# Mutating a minibinder against an apoptosis inducing membrane protein

The target was an apoptosis inducing membrane protein from Pseudomonadota.

Target sequence: MAKYITLDTANDGNVHINTDQILYAETASSTAGDIYLSNGTHKLTVTGTGLTSGFAENVNTALVTAAETSWTNAAVAVSKDGGLVFTSIAIGTV

Starting binder sequence: MSDEEKLKRFLKRVVRASKEMSDKEIKAWAKLIKEKFLRAHPGLSEKNRAILEEVMEGIADRRGEAVLKKYGFDDD

Predicted complex (target, then binder):
């Protein structure tokens, strides 16, 4: 069953990303975090604030949760624990 | 770029990212990333598959940098 993670962003609303398309996430700065995609050529860059306080862990934890969750939980919200704010998401090239 | 060079870049990045993961989640995370990479690269050679397996096992045990060093992948 397809599983999604959801990022609640101020500018783009609730963004749903199919976890089959995600490889893993990495924090780039306090204002930027990267989600590397499985196609190897693209990434999603999340703009926000406070991202060094847990962006990579929170996204990667959501990926693990989605992979371990039964069919009754089709989408997993990415935690903002640590004081994270997600502002927008843009596609980029790796 | 060669398949081995692509694997080297991927593994260096994943070992770096693993430092942001908690001890309670690192084992499940390392297993997931390995499975995702294998799915994306079904034609991976046996040599490169063995390297992937060993590095991801190392990440799960907090020895990822040591395994990178074993294969000469630890720099730049």
């Amino acid at each position: 069953m397809a599983k999604y993670i959801t990022l609640d962003t101020a500018n783009d609303g609730n963004v749903h990303i199919n976890t089959d398309q995600i490889l893993y996430a990495e924090t780039a700065s306090s204002t930027a975090g990267d989600i590397y995609l499985s196609n190897g050529t693209h990434k999603l860059t999340v703009t926000g604030t406070g991202l060094t306080s847990g962006f990579a862990e929170n996204v990667n934890t959501a990926l693990v949760t989605a992979a371990e969750t039964s069919w009754t939980n089709a989408a997993v919200a990415v935690s903002k624990d640590g004081g994270l704010v997600f502002t927008s998401i843009a596609i980029g090239t790796v | 770029m060669s398949d081995e060079e692509k694997l080297k870049r991927f593994l260096k990045r994943v070992v770096r990212a693993s430092k942001e993961m908690s001890d309670k989640e690192i084992k499940a995370w390392a297993k997931l990333i390995k499975e995702k990479f294998l799915r994306a690269h079904p034609g991976l050679s046996e040599k490169n598959r063995a390297i992937l397996e060993e590095v991801m096992e190392g990440i799960a045990d907090r020895r990822g940098e040591a395994v990178l060093k074993k294969y000469g992948f630890d720099d730049d």

All structures were computed, so every binding outcome is a prediction from a modeled complex, not a measurement.

## Candidate 1: p.Phe10Tyr

In the binder's first helix, p.Phe10Tyr ranked worse than the starting design, which remained the reference. Phe10 had packed against target Leu23, and tyrosine kept that contact while also reaching target Tyr24. Elsewhere, binder Ser22 lost its hydrogen bond to target Glu57, which may have outweighed the added packing.

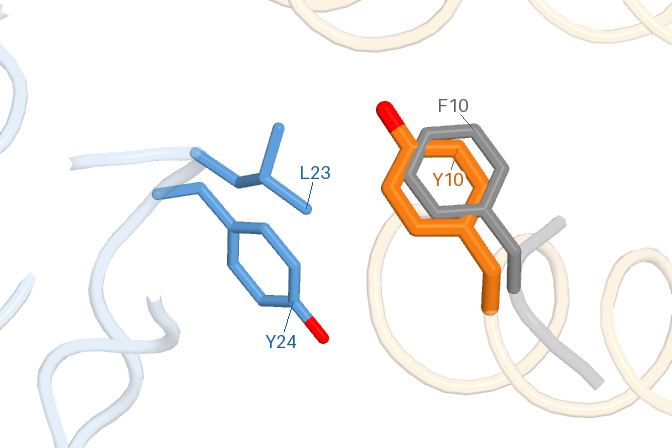
The p.Phe10Tyr site, with the old side chain in gray, the new one in orange, and target Leu23 and Tyr24 in blue. Here and below, any dashes link polar atoms that lie close in one sampled model; the text goes by what most predictions agree on, which may be fewer bonds.

## Candidate 2: p.Leu32Trp

The second-helix mutation p.Leu32Trp gave a predicted loss. Leucine had rested on a hydrophobic patch of a target helix, formed by Leu63, Val64 and Ala67. With tryptophan, no reliable binding geometry emerged, possibly because the broad, rigid indole fitted that patch poorly.

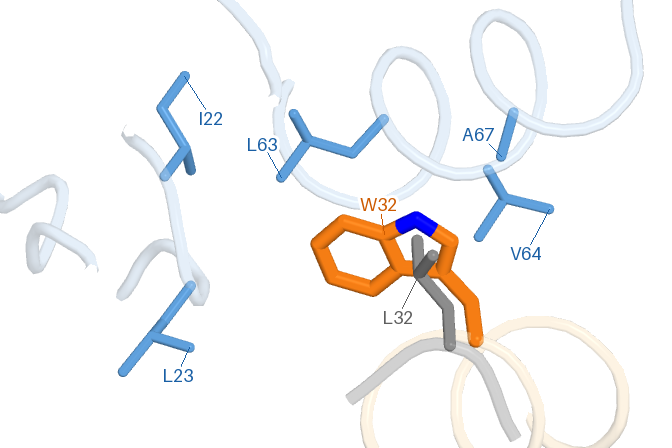
Mutation p.Leu32Trp among target Ile22, Leu23, Leu63, Val64 and Ala67.

## Candidate 3: p.Leu32Met

At the same position, p.Leu32Met was also expected to reduce affinity. Leucine's packing on target Leu63, Val64 and Ala67 gave way to an uncertain placement. Methionine is hydrophobic and similar in volume, which suggested that leucine's branched shape mattered as well as its size.

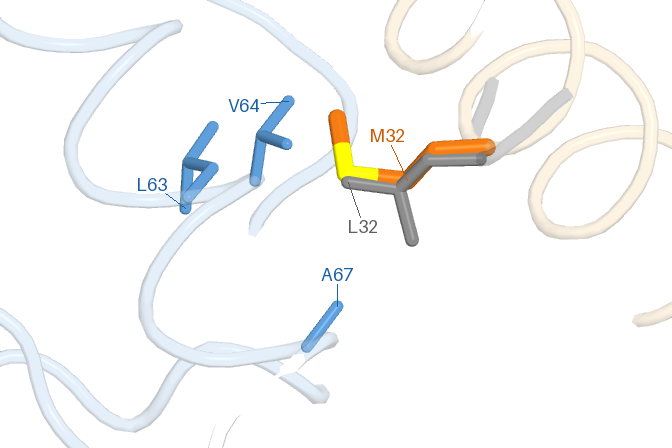
Mutation p.Leu32Met beside target Leu63, Val64 and Ala67.

## Candidate 4: p.Glu20Arg

Reversing a charge at the end of the first helix with p.Glu20Arg was predicted to be deleterious. Glu20 had sat near the like charge of target Glu26, but it also hydrogen-bonded to target Thr27 and packed on Ala56. Arginine instead bonded to the backbone of target Thr52 and lay against Glu57 in a salt bridge, while binder Ser22 lost its bond to that glutamate. The new interactions apparently did not repay those given up.

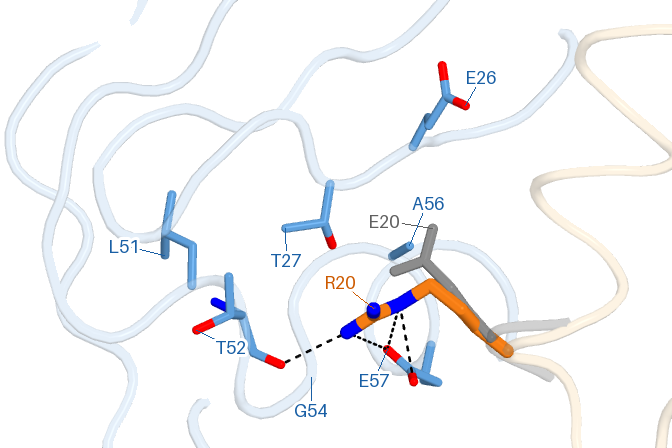
Mutation p.Glu20Arg with target residues including Glu26, Thr27, Thr52, Ala56 and Glu57.

## Candidate 5: p.Arg16Leu

The first-helix mutation p.Arg16Leu was expected to hurt binding. Arg16 had formed a salt bridge with Glu26 on a target strand, and the leucine variant could not be positioned with confidence. Removing the positive partner of that carboxylate was a plausible cause.

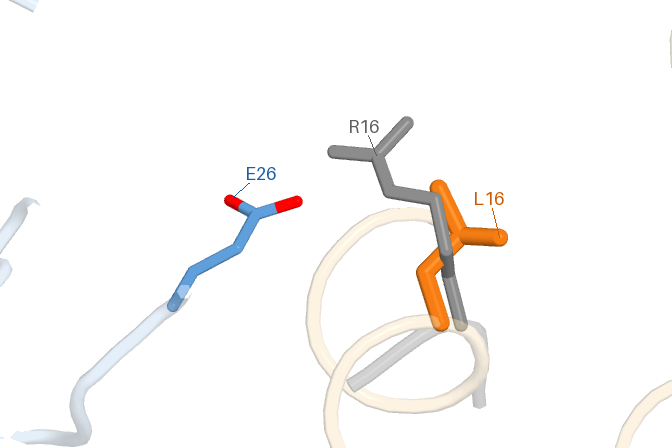
Mutation p.Arg16Leu near target Glu26.

## Candidate 6: p.Glu25Arg

In the second helix, p.Glu25Arg brought a predicted gain and became the reference. Glutamate had only grazed target Thr61, whereas the longer arginine packed against it. A positive charge may also have suited this target helix, which carries Glu57 and Glu68, although no salt bridge appeared.

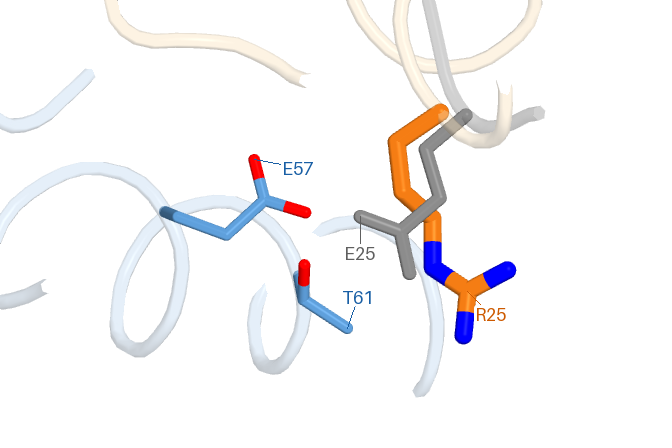
Mutation p.Glu25Arg with target Glu57 and Thr61.

## Candidate 7: p.Ala17Lys

Against the new reference, p.Ala17Lys ranked far worse. The small methyl of Ala17, in the first helix, had packed on target Tyr24 and Glu26, and lysine left the binding arrangement unresolved. A long, charged side chain was probably hard to accommodate so close to the target strand, even with a glutamate nearby.

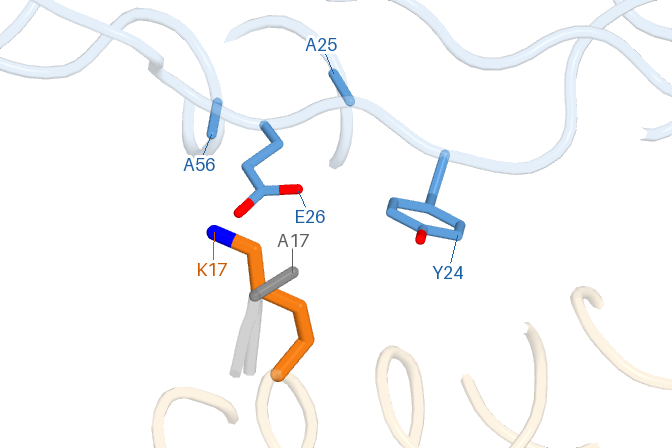
Mutation p.Ala17Lys beside target Tyr24, Ala25, Glu26 and Ala56.

## Candidate 8: p.Ala17Leu and p.Ile33Val

Together, p.Ala17Leu and p.Ile33Val produced a large predicted loss. Leu17 retained alanine's contacts with target Tyr24 and Glu26, but in the second helix, Val33 only brushed target Leu23 and Tyr24, where isoleucine had packed on the tyrosine.

Binder Arg13 gained packing on target Tyr24, while binder Phe10 lost target Leu23. Binder Glu20 no longer lay close to target Glu26 and lost its bond to the Thr27 backbone. The bulkier leucine may have displaced the first helix, but this candidate alone could not separate the two mutations.

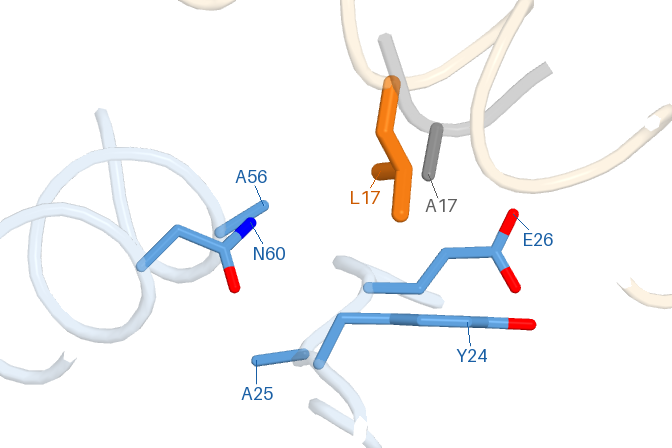
Mutation p.Ala17Leu with target Tyr24, Ala25, Glu26, Ala56 and Asn60.

## Candidate 9: p.Ala28Ile

The second-helix mutation p.Ala28Ile was expected to reduce affinity sharply. Alanine had scarcely reached target Val64 and Glu68, and isoleucine packed on Val64. However, binder Met21 lost its packing on target Glu57, binder Ser22 lost its backbone hydrogen bond to the same residue, and binder Lys36 stopped packing on target Ile22. The extra bulk seemed to act as a wedge, loosening the interface on both sides.

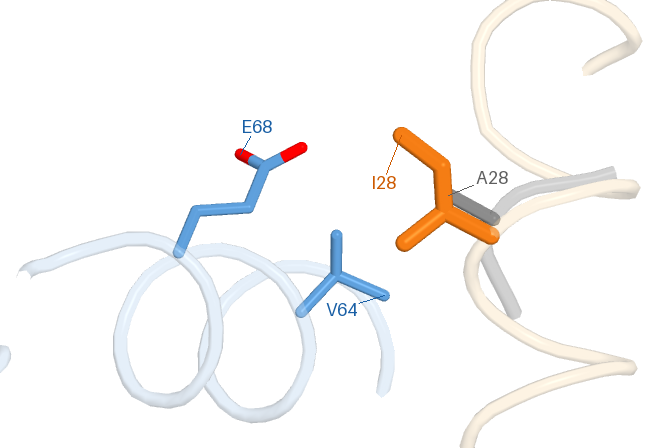
Mutation p.Ala28Ile near target Val64 and Glu68.

## Candidate 10: p.Met21Gln and p.Leu32Ile

Combining p.Met21Gln with p.Leu32Ile was predicted to be strongly deleterious. Met21, in the loop between the first two helices, had packed on target Glu57 and Asn60, and Leu32 on target Leu63, Val64 and Ala67. Neither replacement could be placed reliably. A more polar loop residue, branching closer to the helix backbone, or both could have been responsible.

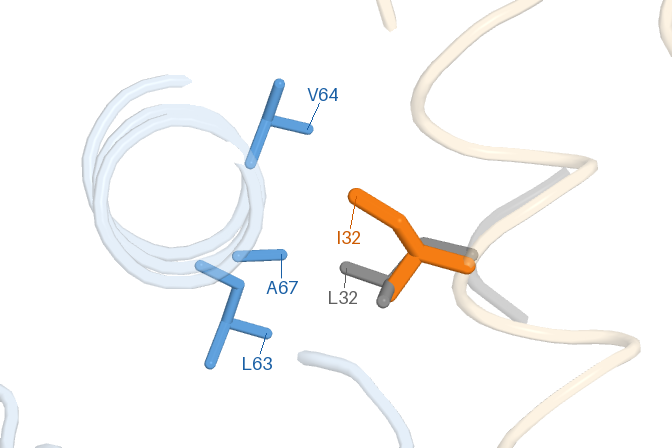
Mutation p.Leu32Ile with target Leu63, Val64 and Ala67.

## Candidate 11: p.Glu20Leu

A large predicted loss followed p.Glu20Leu. In the reference, Glu20 hydrogen-bonded to both the backbone and side chain of target Thr27 and packed on Thr27 and Ala56. The leucine model was too uncertain to interpret, but a hydrocarbon side chain cannot make those bonds. They were probably worth more than relief from the nearby charge of target Glu26.

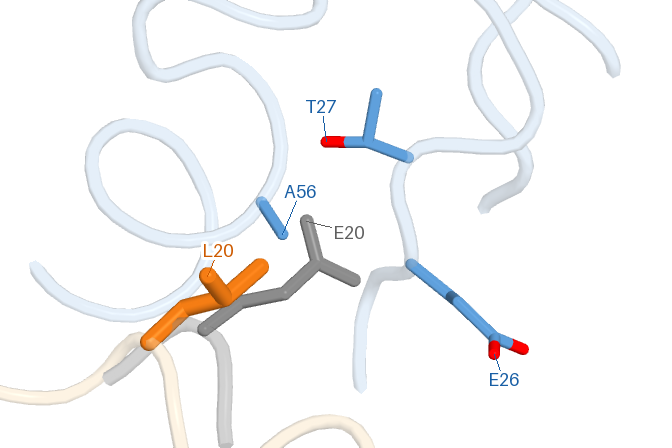
Mutation p.Glu20Leu beside target Glu26, Thr27 and Ala56.

## Candidate 12: p.Glu20Arg

Tried again, now with binder Arg25 present, p.Glu20Arg ranked far worse than the reference. This time no dependable arrangement replaced glutamate's contacts with target Thr27 and Ala56. Taken with the leucine result, this pointed to a need for a hydrogen-bond acceptor, which neither replacement side chain offers.

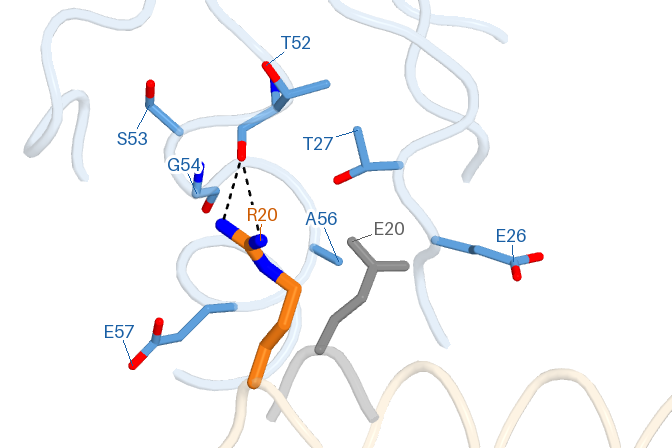
Mutation p.Glu20Arg with target residues including Glu26, Thr27, Ser53, Ala56 and Glu57.

## Candidate 13: p.Val14Ala

Trimming a first-helix side chain with p.Val14Ala was expected to enhance affinity, and the mutation joined p.Glu25Arg in the reference. Alanine kept valine's packing on target Tyr24 and added a backbone hydrogen bond to it. The backbone of binder Phe10 also bonded to that tyrosine, and binder Arg13 packed against it. The smaller residue probably let the tyrosine settle closer to the helix.

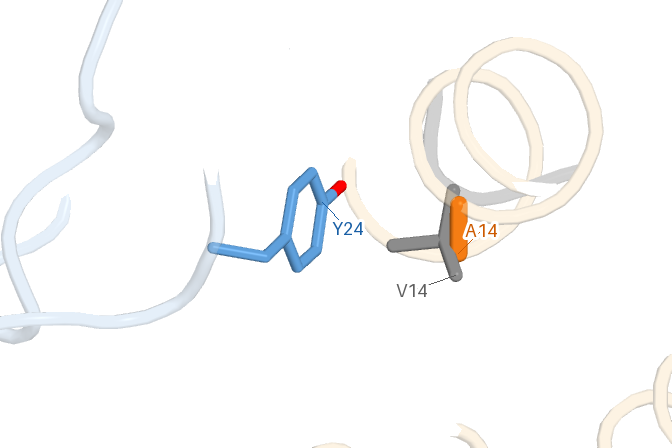
Mutation p.Val14Ala next to target Tyr24.

## Candidate 14: p.Lys6Arg and p.Ala17Val

The pair p.Lys6Arg and p.Ala17Val gave a large predicted gain, and both were carried forward. Position 6, early in the first helix, had no persistent target contact with either side chain. Ala17 had packed only on target Tyr24 in this reference, whereas valine covered Tyr24, Ala25 and Glu26, although binder Arg16 lost its packing on Glu26.

Compact valine may have filled a space too tight for lysine or leucine, though those were tried before position 14 became alanine. The contacts made Val17 the likelier contributor, but neither mutation was tested alone.

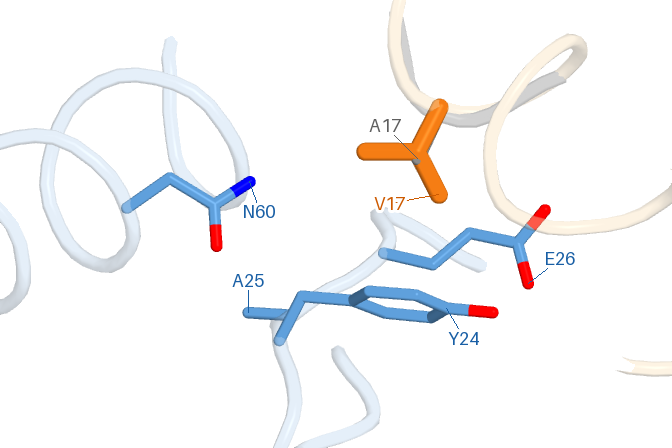
Mutation p.Ala17Val with target Tyr24, Ala25, Glu26 and Asn60.

## Candidate 15: p.Lys12Arg

The conservative mutation p.Lys12Arg was predicted to be neutral and was not kept. Neither residue at this first-helix position engaged the target consistently, and the charge was unchanged. Binder Ala14 lost its packing on target Tyr24 without evident cost.

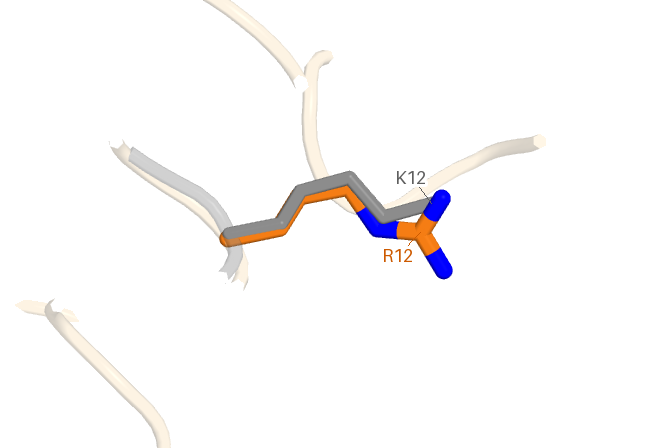
Mutation p.Lys12Arg, with no target residue close enough to be drawn.

## Candidate 16: p.Arg39Glu and p.Glu53Ala

With p.Arg39Glu and p.Glu53Ala, the binder ranked about the same, so the reference stood. These positions, in the second and third helices respectively, made no lasting target contact before or after. That probably explained why altering their charges mattered so little.

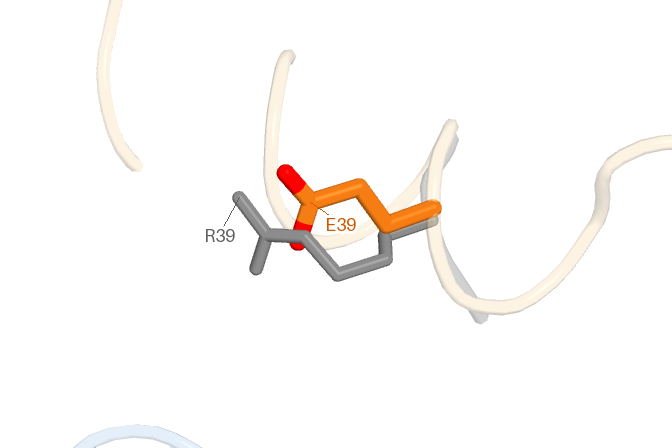
Mutation p.Arg39Glu, with no target residue near enough to show.

## Candidate 17: p.Ile33Val

On its own, p.Ile33Val was expected to leave affinity essentially unchanged and was not adopted. Valine packed on target Tyr24 as isoleucine had, while binder Ala14 lost its packing there. This tolerance suggested that p.Ala17Leu drove the predicted loss in candidate 8, although the surrounding binder residues had since changed.

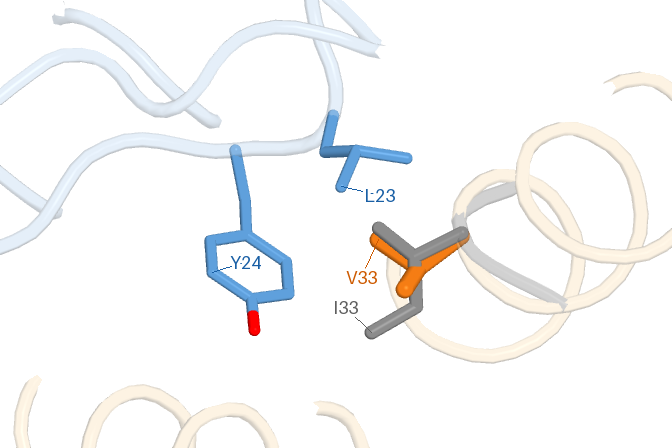
Mutation p.Ile33Val beside target Leu23 and Tyr24.

## The final design: p.Lys6Arg, p.Val14Ala, p.Ala17Val and p.Glu25Arg

Candidate 14 was the best overall. It ranked far better than the starting design, and its interface was predicted with confidence.

Final binder sequence: MSDEERLKRFLKRAVRVSKEMSDKRIKAWAKLIKEKFLRAHPGLSEKNRAILEEVMEGIADRRGEAVLKKYGFDDD

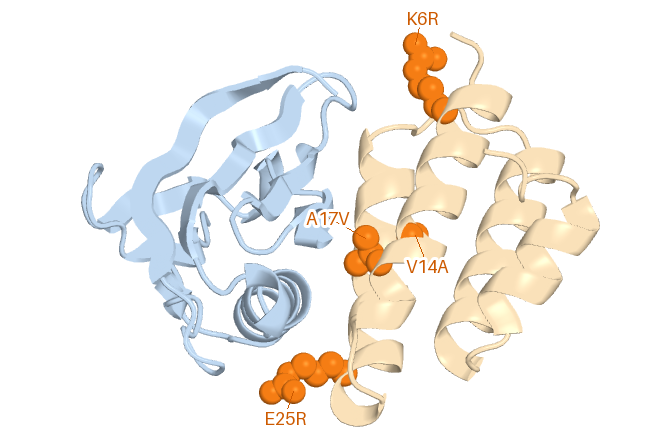
The whole final complex, with the target in pale blue, the binder in pale orange, and side chains that differ from the start as orange spheres.

## What the predictions favored

The predictions favored a close fit around target Tyr24, which was surrounded by binder Phe10, Arg13, Ala14, Val17, Trp29 and Ile33. The preferred combination was a small alanine at binder position 14 and a compact valine at 17, the latter seen only alongside Arg6. Phenylalanine ranked above tyrosine at 10, while 33 accepted isoleucine or valine.

Along the same target strand, the models favored a positive residue at binder position 16 to pair with target Glu26, and glutamate at 20 to hydrogen-bond with target Thr27. Against the target helix, they preferred binder Arg25 on Thr61, a small residue at binder position 28, and binder Leu32 on the hydrophobic patch. Binder Met21 and Ser22 contacted target Asn60 and Glu57 respectively, and binder Lys36 bonded to the target backbone at Thr19 and Ile22. Like Trp29, these three were never varied individually.

The mutations to avoid, by these predictions, were long side chains at binder position 17, added bulk at 28, reshaping Leu32, and giving up the polar contacts of Arg16 or Glu20. Mutations confined to positions away from the target made little difference, and a new local contact tended to rank worse when it came at the expense of established hydrogen bonds.